# Designing an antibody Fv against a DUF3221 protein

A lone tyrosine sits on a strand of the target, a DUF3221 domain-containing protein from Longimicrobium sp., sharing the site with charged residues and proline-bearing loops. All structures and binding outcomes here are computational estimates, and none has been measured.

Target sequence: MNRMWILLAAALAAGCGMPSAATLPDEAPSIEGTIQQSSAILAGRRILVEATTPVAGREPAAYITVLPGADVLAGSGETVVRASADELVAGARVRVWFTGPVAESLPVQATAGPVLILR

Starting Fv: VH: EVQLVESGGGLVQPGGSLRLSCVASGFTDDIYQDNWVRQAPGKGLEWLSYISDTGTVTYYADSVKGRFTISRDNAKNSMYLQMNSLRAEDTAVYYCVRSVNGFLDDIFPIYFSSWGQGTLVTVSS VL: DIVMTQSPLSLPVTPGEPASISCRSSQSLFVRGGNWLDWYLQKPGQSPQLLIYLASNRYSGVPDRFSGSGSGTDFTLKISRVEAEDVGVYYCMQGLKGFTFGQGTRLEIK

The predicted pose of the binder on its target:
């Protein structure tokens, strides 16, 4: 069954190794701000992020889907560690890099690549 | 159910200013935003402006950017539209509109679920 | 900018008969697995009300004689059996890039 094999692959990928060194993209995040709302959904977690300082040409807010496999990291910018998506809660400060197609609605809707929780 | 009531419409000369108010009542347990949408006499609908429920995020249509300012006062359950440098083409019924995010699988549909009754603004010499 | 074009602009209908309203967008509205197209009805003397969201989903309380279909750039609202209370102006709206309404279709009882 495809589901059984997918689960086996996910289990092998998810749990077994040394901590990998997480790296953040060199480019500026797609949005940096505060999570205003966070909820579990069937496909992972969705968050509403409002930008801390809106900048012309940057998105002032985004609805973001965080898939189970997304790289969720935490740190102060120089040192980052892996974190749980359960830490993506209202009030958390984050940097998010989008991946895949973006719906340019108001606010935009996107899927997260890496997510950095600012501690 | 949310109810929205606009006020502040009237007759104003070109170049003048008006401030529209919208008072909300009822409850909402969803993520919501407040909007202004106008309808010129005998014409269709035009979205103008958006403000988040916290008041920190705003958007404007190009037709009003720089002239209109949306704001809110959550202590009064109120939203406002400050309209400056008014033109004849701004003549319309102005609707206060609440948009919400629904839930459909992995998508947050955004739709205009509650509309006020509208207030008429006439810009005429 | 996305331009929304409705047809017909005027639609006289005999009660009990079906009605169909077309909406076309200048760009595809299909992104992230959804079509970012809504339908609204403005009855005479009233404010608009939501009928259909994401092209085909009926909003709560909307009768099942209303249905939406289409994808990409071409969308249709159908009323299987028009009733007198369905009179008004129907607007499509795109929500993919800002919010833009079509010019409206006036449905009238013949």
């Amino acid at each position: 069954m495809n589901r059984m094999w997918i689960l086996l692959a996910a289990a092998l990928a998810a749990g077994c190794g040394m901590p990998s060194a997480a790296t953040l993209p060199d480019e500026a995040p797609s949005i940096e701000g505060t999570i205003q709302q966070s909820s579990a959904i069937l496909a992972g977690r969705r968050i509403l992020v409002e930008a801390t300082t809106p900048v012309a040409g940057r998105e002032p807010a985004a609805y973001i889907t965080v898939l189970p496999g997304a790289d969720v990291l935490a740190g102060s910018g120089e040192t980052v560690v892996r974190a749980s998506a359960d830490e993506l809660v209202a009030g958390a400060r984050v940097r998010v890099w989008f991946t895949g197609p973006v719906a340019e609605s108001l606010p935009v809707q996107a899927t997260a690549g890496p997510v950095l929780i600012l501690r | 159910e949310v109810q929205l009531v606009e006020s502040g419409g009237g007759l104003v000369q070109p170049g003048g200013s008006l401030r529209l108010s919208c008072v909300a009542s009822g409850f909402t347990d969803d993520i919501y935003q407040d909007n202004w949408v106008r309808q010129a006499p005998g014409k269709g609908l035009e979205w103008l402006s958006y403000i988040s429920d916290t008041g920190t995020v705003t958007y404007y249509a190009d037709s009003v950017k720089g002239r209109f300012t949306i704001s809110r006062d959550n202590a009064k359950n109120s939203m406002y539209l400050q309209m400056n440098s008014l033109r004849a083409e701004d003549t319309a019924v102005y609707y206060c509109v609440r948009s919400v995010n629904g839930f459909l699988d992995d998508i947050f549909p955004i739709y205009f679920s509650s509309w006020g009754q509208g207030t008429l603004v006439t810009v005429s010499s | 900018d996305i331009v929304m074009t409705q047809s017909p602009l005027s639609l006289p209908v005999t009660p009990g008969e079906p009605a169909s309203i077309s909406c076309r967008s200048s760009q595809s509205l299909f992104v992230r697995g959804g079509n970012w197209l809504d339908w609204y009805l403005q009855k005479p003397g009233q404010s608009p009300q939501l009928l259909i969201y994401l092209a085909s989903n009926r909003y709560s309380g909307v009768p099942d004689r209303f249905s939406g279909s289409g994808s990409g750039t071409d969308f249709t609202l159908k009323i299987s059996r028009v009733e007198a209370e369905d009179v008004g102006v129907y607007y499509c709206m795109q929500g993919l890039k800002g919010f833009t309404f079509g010019q409206g279709t006036r449905l009238e009882i013949k």

Binder residues carry HC (heavy chain) or LC (light chain) and are numbered sequentially along each chain; unprefixed residues are the target's. Each mutant is compared with the parent sequence, the best design so far.

## The heavy and light loops across the site

Q: What do HC D53->Q, HC T56->I, HC F108->W and LC V31->Y do together?

A: Predicted binding is stronger, and this mutant becomes the parent sequence. HC Q53 removes a negative charge beside E50, while HC I56 gives up a hydrogen bond to E50 and HC S52 gains one. The larger HC W108 keeps R46 and Y63 and also lies against I64, T65 and Q109. LC Y31 adds hydrogen bonds to the backbone of P101, A103 and Q109. Less repulsion and broader contact probably help, though no replacement is isolated.

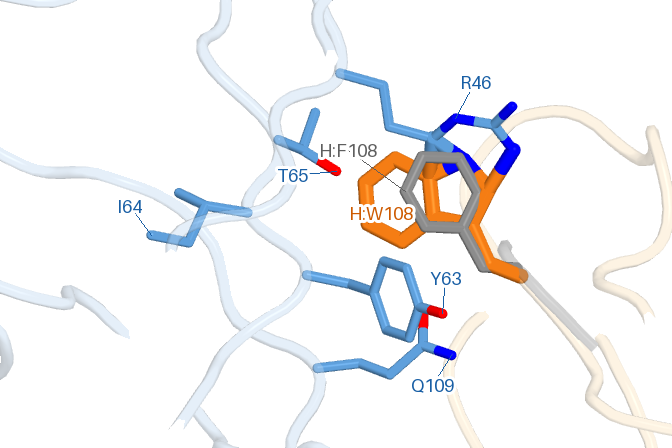
HC F108->W beside R46, Y63, T65 and Q109, with the old side chain gray, the new one orange and target residues blue. Each close-up shows one of several predicted models, with close polar atoms joined by dashes; the text follows the consensus of the predictions, so the two can differ.

Q: How do HC Y50->I, HC D105->R, LC L96->I and LC F99->L fare?

A: The mutant ranks far worse and cannot be placed reliably on the target. Losing the rings that meet P107 (HC Y50) and L106 (LC F99) may deprive that nonpolar loop of support.

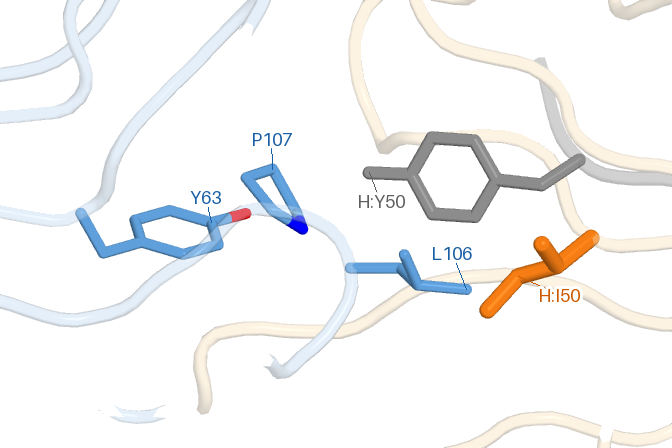
HC Y50->I near Y63, L106 and P107.

Q: What follows from HC Q33->W, HC Y59->W, HC D105->L and LC L96->W?

A: Predicted affinity decreases. HC W33 trades a hydrogen bond to Y63 for contact with A61 and P107, while HC W59 and HC Y50 lose P107. HC L105 gains a backbone hydrogen bond to R46 and LC W96 reaches A103 and E104, apparently without compensating.

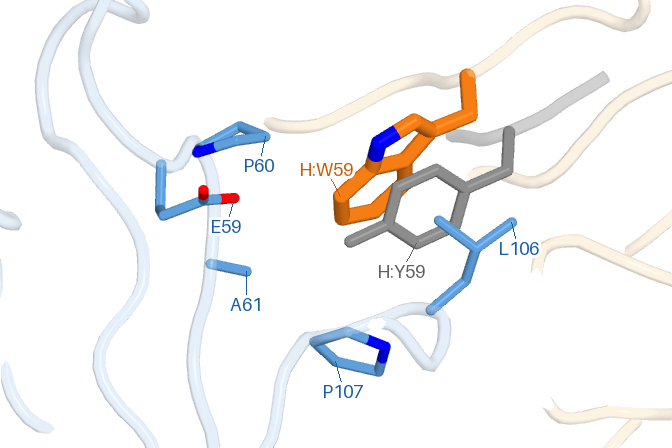
HC Y59->W near P60, L106 and P107.

## The CDR3 loops

Q: Does HC G102->T matter alone?

A: Predicted binding is essentially unchanged, so the parent sequence stays. Glycine only grazes R46, and threonine finds no lasting contact. Hydrogen bonds from HC Q33 to Y63 and HC S52 to E50 disappear without evident cost.

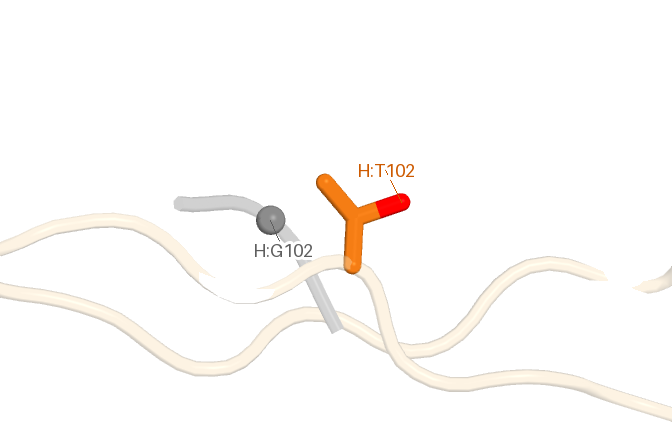
HC G102->T, with no target residue close enough to draw.

Q: What if HC G102->T comes with HC I107->V, LC G95->N and LC L96->I?

A: The predicted effect is positive, and all four are kept. LC I96 preserves the backbone hydrogen bond with S105, and the other three hardly meet the target. HC W108 gains Q37, while HC S52 loses its bond to E50. These contacts leave the gain unexplained.

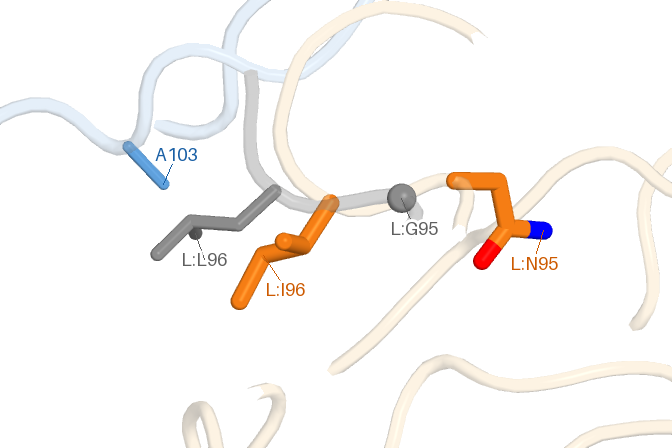
LC L96->I and LC G95->N near A103.

## The CDR1 loops and the target's strands

Q: What does HC I31->Y change?

A: Predicted affinity increases, and tyrosine is carried forward. It retains isoleucine's contacts with Q37 and L48, adds Q36 and hydrogen-bonds to E50. A ring tipped with a hydroxyl seems to suit this mixed nonpolar and polar patch, even though HC W108 loses its backbone bond to Q109.

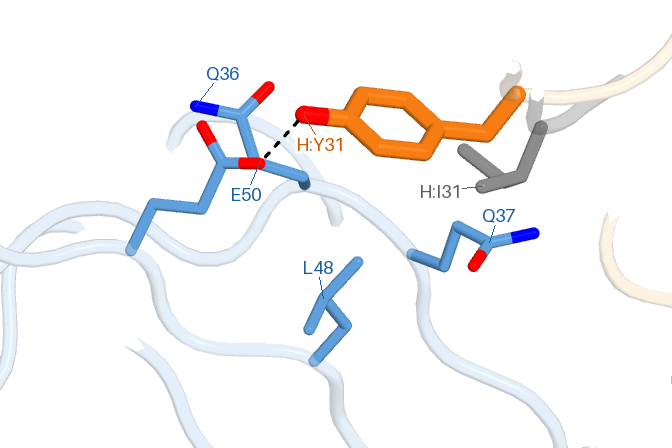
HC I31->Y among Q36, Q37, L48 and E50.

Q: How about HC Q33->E with LC R32->G?

A: This pair is predicted to improve binding and joins the parent sequence. HC E33 hydrogen-bonds to Y63, which the glutamine by now only brushes. Removing LC R32 sacrifices a bond to T65 but takes a positive charge away from R46. HC S52 also regains E50, and HC Y50 regains P107. Either replacement could be responsible.

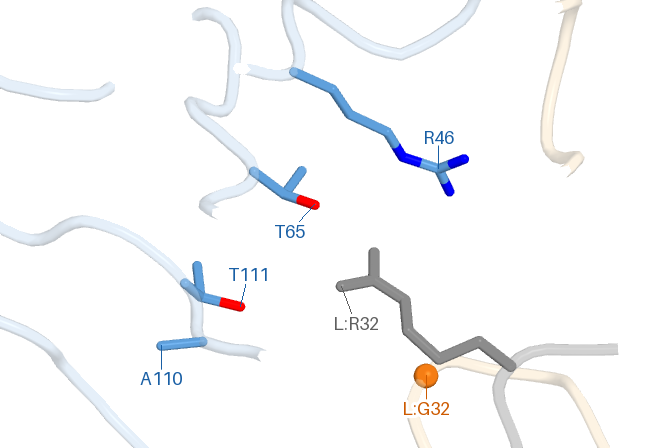
LC R32->G near R46, T65, A110 and T111.

## Along CDR-H3

Q: What is the effect of HC V100->R?

A: Predicted binding is much weaker. Neither residue holds a target contact, yet HC Y31 loses Q36 and its bond to E50. The harm is presumably indirect, perhaps from a long, charged side chain disturbing the binder's loops.

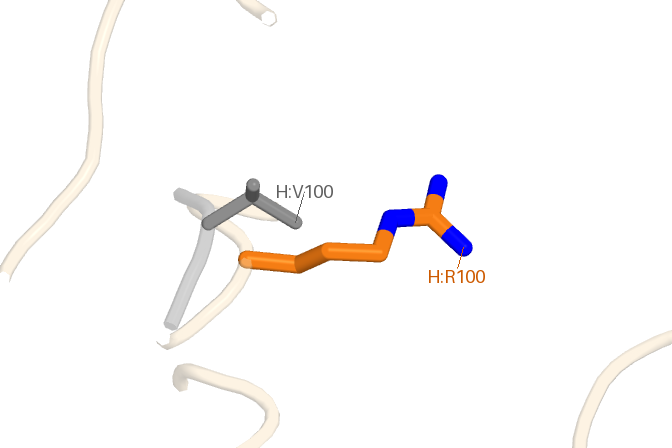
HC V100->R, with no target residue within drawing range.

Q: And HC D106->G with HC S113->A?

A: The mutant ranks about level and is not adopted. HC G106 keeps the hydrogen bond to R46, which uses the backbone and evidently needs no aspartate. HC position 113 makes no steady contact either way.

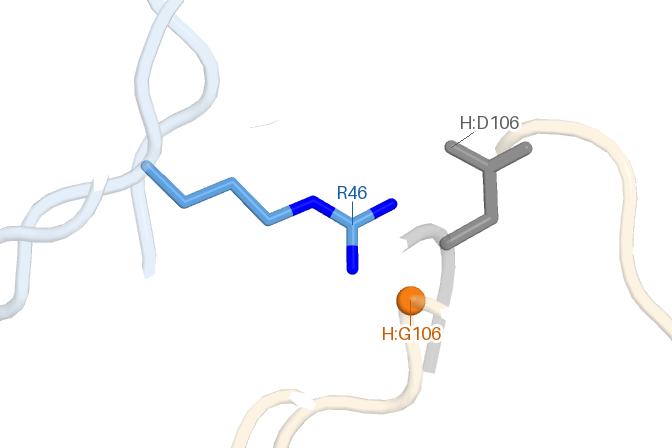
HC D106->G beside R46.

## The E50 patch and neighbouring strands

Q: Where do HC Y31->S, HC S52->A, HC T54->S and HC D106->I lead?

A: The predicted effect is strongly negative, and the binder shifts. HC S31 bonds to Q37 but loses Q36, L48 and E50. HC A52 lacks the hydroxyl that bonds to E50, and HC S54 keeps its bond there but loses packing. HC I106 retains the backbone bond to R46, so the thinner network around E50 is a plausible cause.

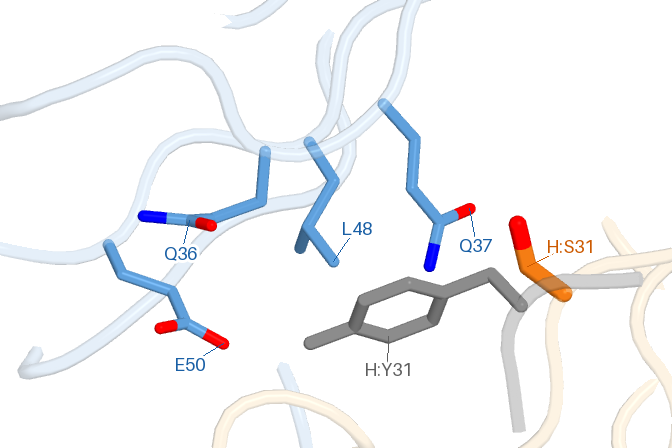
HC Y31->S among Q36, Q37, L48 and E50.

Q: What comes of HC S52->V, HC F103->N, HC V107->T and LC F99->I?

A: Predicted affinity decreases sharply, leaving no dependable model of the complex. The replacements remove a hydroxyl bonded to E50, the HC F103 ring against Q37, S39 and R46, and the LC F99 ring against L106. Any of these losses could contribute.

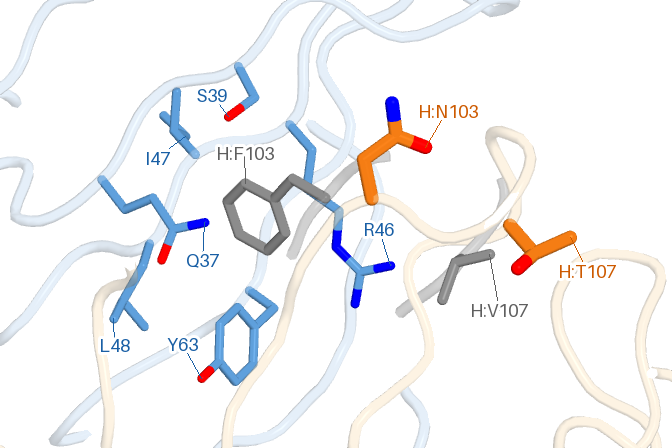
HC F103->N and HC V107->T near Q37, S39, R46 and Y63.

## The strands and the P101–P107 loop

Q: How do HC Y31->D, HC T54->V, HC Y111->A and LC Y31->I compare?

A: They rank far worse, and the binding arrangement is uncertain. In the parent sequence, HC Y31 and HC T54 hydrogen-bond to E50, which aspartate may repel and valine's side chain cannot bond. LC I31 likewise lacks the hydroxyl for the backbone of P101 and Q109.

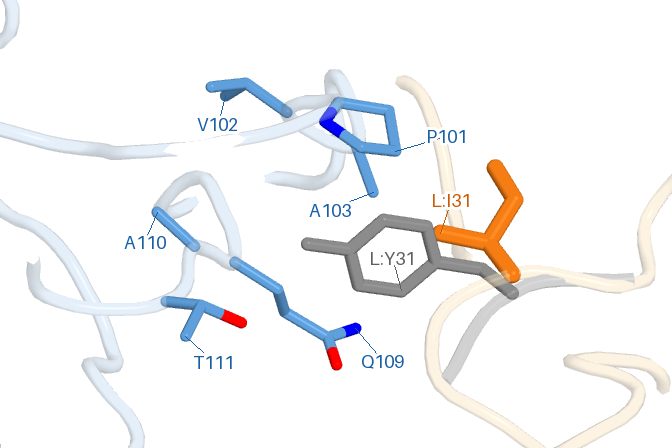
LC Y31->I, overlaid on the earlier design's pose, near P101, V102, A103 and Q109.

Q: What happens with HC E33->D, HC N101->S, LC I96->P and LC G98->W?

A: They are predicted to impair binding greatly, and no trustworthy pose emerges. The parent sequence pairs backbones, LC I96 with E104 and S105 and LC G98 with E104. Proline, lacking an amide hydrogen, or bulky tryptophan could disrupt this, and the shorter HC D33 may miss Y63.

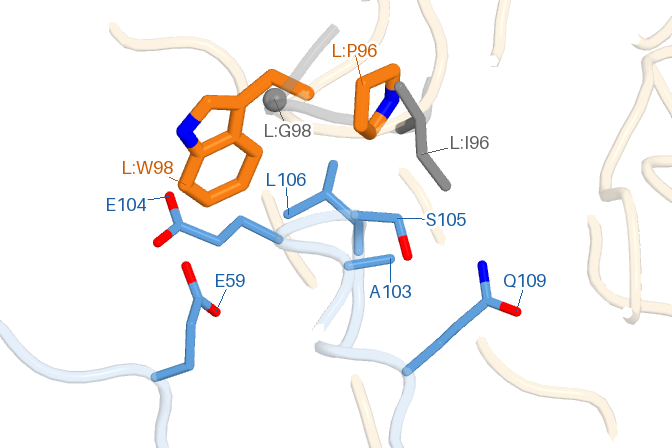
LC I96->P and LC G98->W near A103, E104, S105 and L106.

Q: What about HC Y31->D, HC Y50->K, HC D105->N and HC Y111->S?

A: Predicted binding is far weaker, with a shifted pose. HC D31 forms a salt bridge with R46 but leaves Q36, L48 and E50. HC K50 exchanges packing against P107 for a bond to the L106 backbone, and HC E33 loses Y63. The new polar contacts apparently cannot offset these losses.

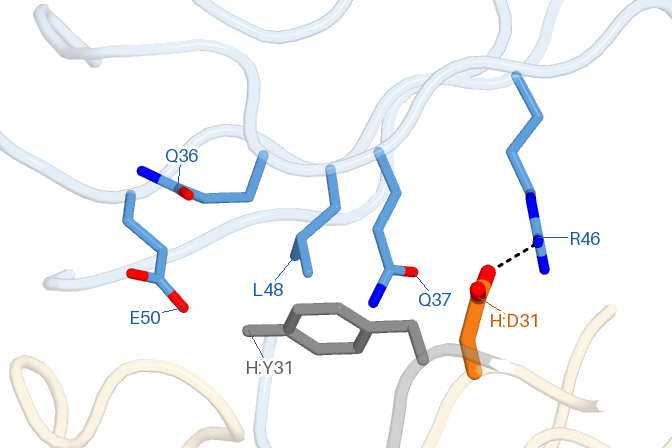
HC Y31->D near Q37, R46, L48 and E50.

Q: How does a mutant with HC T54->A, HC I56->L, HC Y59->L and HC F103->I rank?

A: It ranks much worse, and its contacts cannot be read with confidence. It gives up a hydroxyl for E50, the HC Y59 ring spanning P60, L106 and P107, and the HC F103 ring. Aliphatic side chains may cover those surfaces poorly.

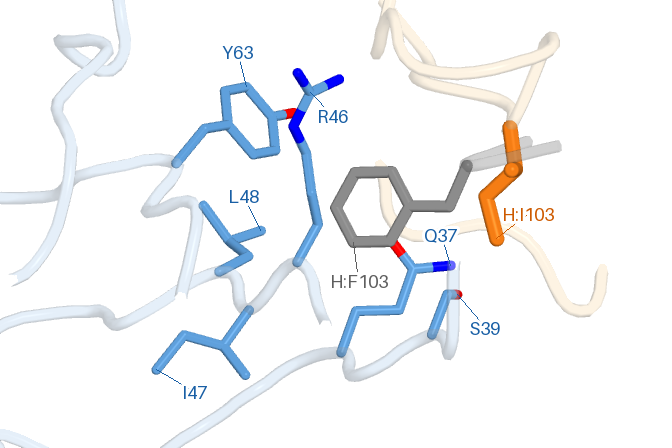
HC F103->I near Q37, S39 and R46.

Q: What do HC Y31->F, HC F103->Y, HC V107->I and LC Y31->V bring?

A: The predicted effect is very negative, with no reliable placement. HC F31 keeps a ring but lacks the hydroxyl for E50, LC V31 loses both ring and hydroxyl, and HC Y103 adds a hydroxyl to a packed ring. Their separate effects are unknown.

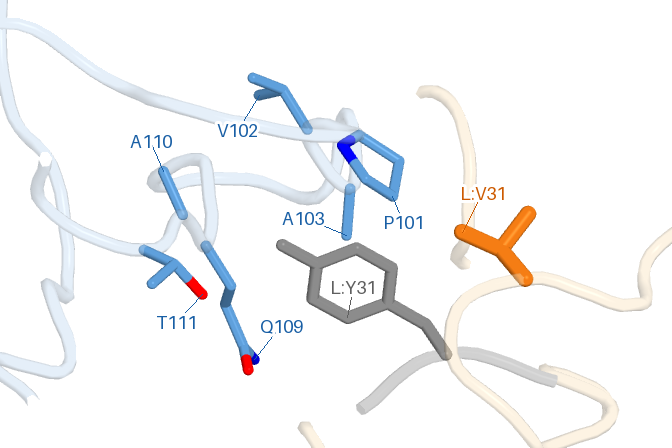
LC Y31->V near P101, V102, A103 and Q109.

## The whole interface

The best design ranks far better than the start. It carries HC I31->Y, HC Q33->E, HC D53->Q, HC T56->I, HC G102->T, HC I107->V, HC F108->W, LC V31->Y, LC R32->G, LC G95->N and LC L96->I.

Final Fv: VH: EVQLVESGGGLVQPGGSLRLSCVASGFTDDYYEDNWVRQAPGKGLEWLSYISQTGIVTYYADSVKGRFTISRDNAKNSMYLQMNSLRAEDTAVYYCVRSVNTFLDDVWPIYFSSWGQGTLVTVSS VL: DIVMTQSPLSLPVTPGEPASISCRSSQSLFYGGGNWLDWYLQKPGQSPQLLIYLASNRYSGVPDRFSGSGSGTDFTLKISRVEAEDVGVYYCMQNIKGFTFGQGTRLEIK

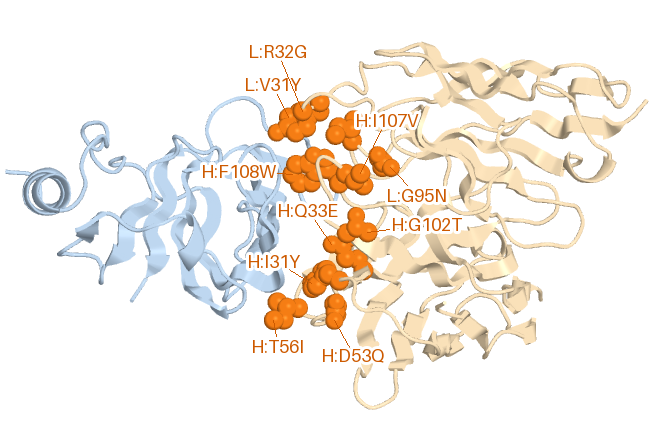
The final complex, with the target pale blue, the binder pale orange and side chains that differ from the start as orange spheres.

The predictions favor tyrosine at HC 31, spanning Q36, Q37, L48 and E50, the only gain traced to a single replacement. Grouped replacements suggest small hydroxyl side chains at HC 52 and HC 54 for E50, glutamate at HC 33 for Y63, and the rings of HC F103 and HC W108 over the strands. Along the P101–P107 loop, they favor aromatic LC Y31, LC F99, HC Y50 and HC Y59, with backbone pairing through LC I96 and LC G98. They argue against like charges near E50 or R46, arginine at HC 100, and trading interface rings for smaller side chains.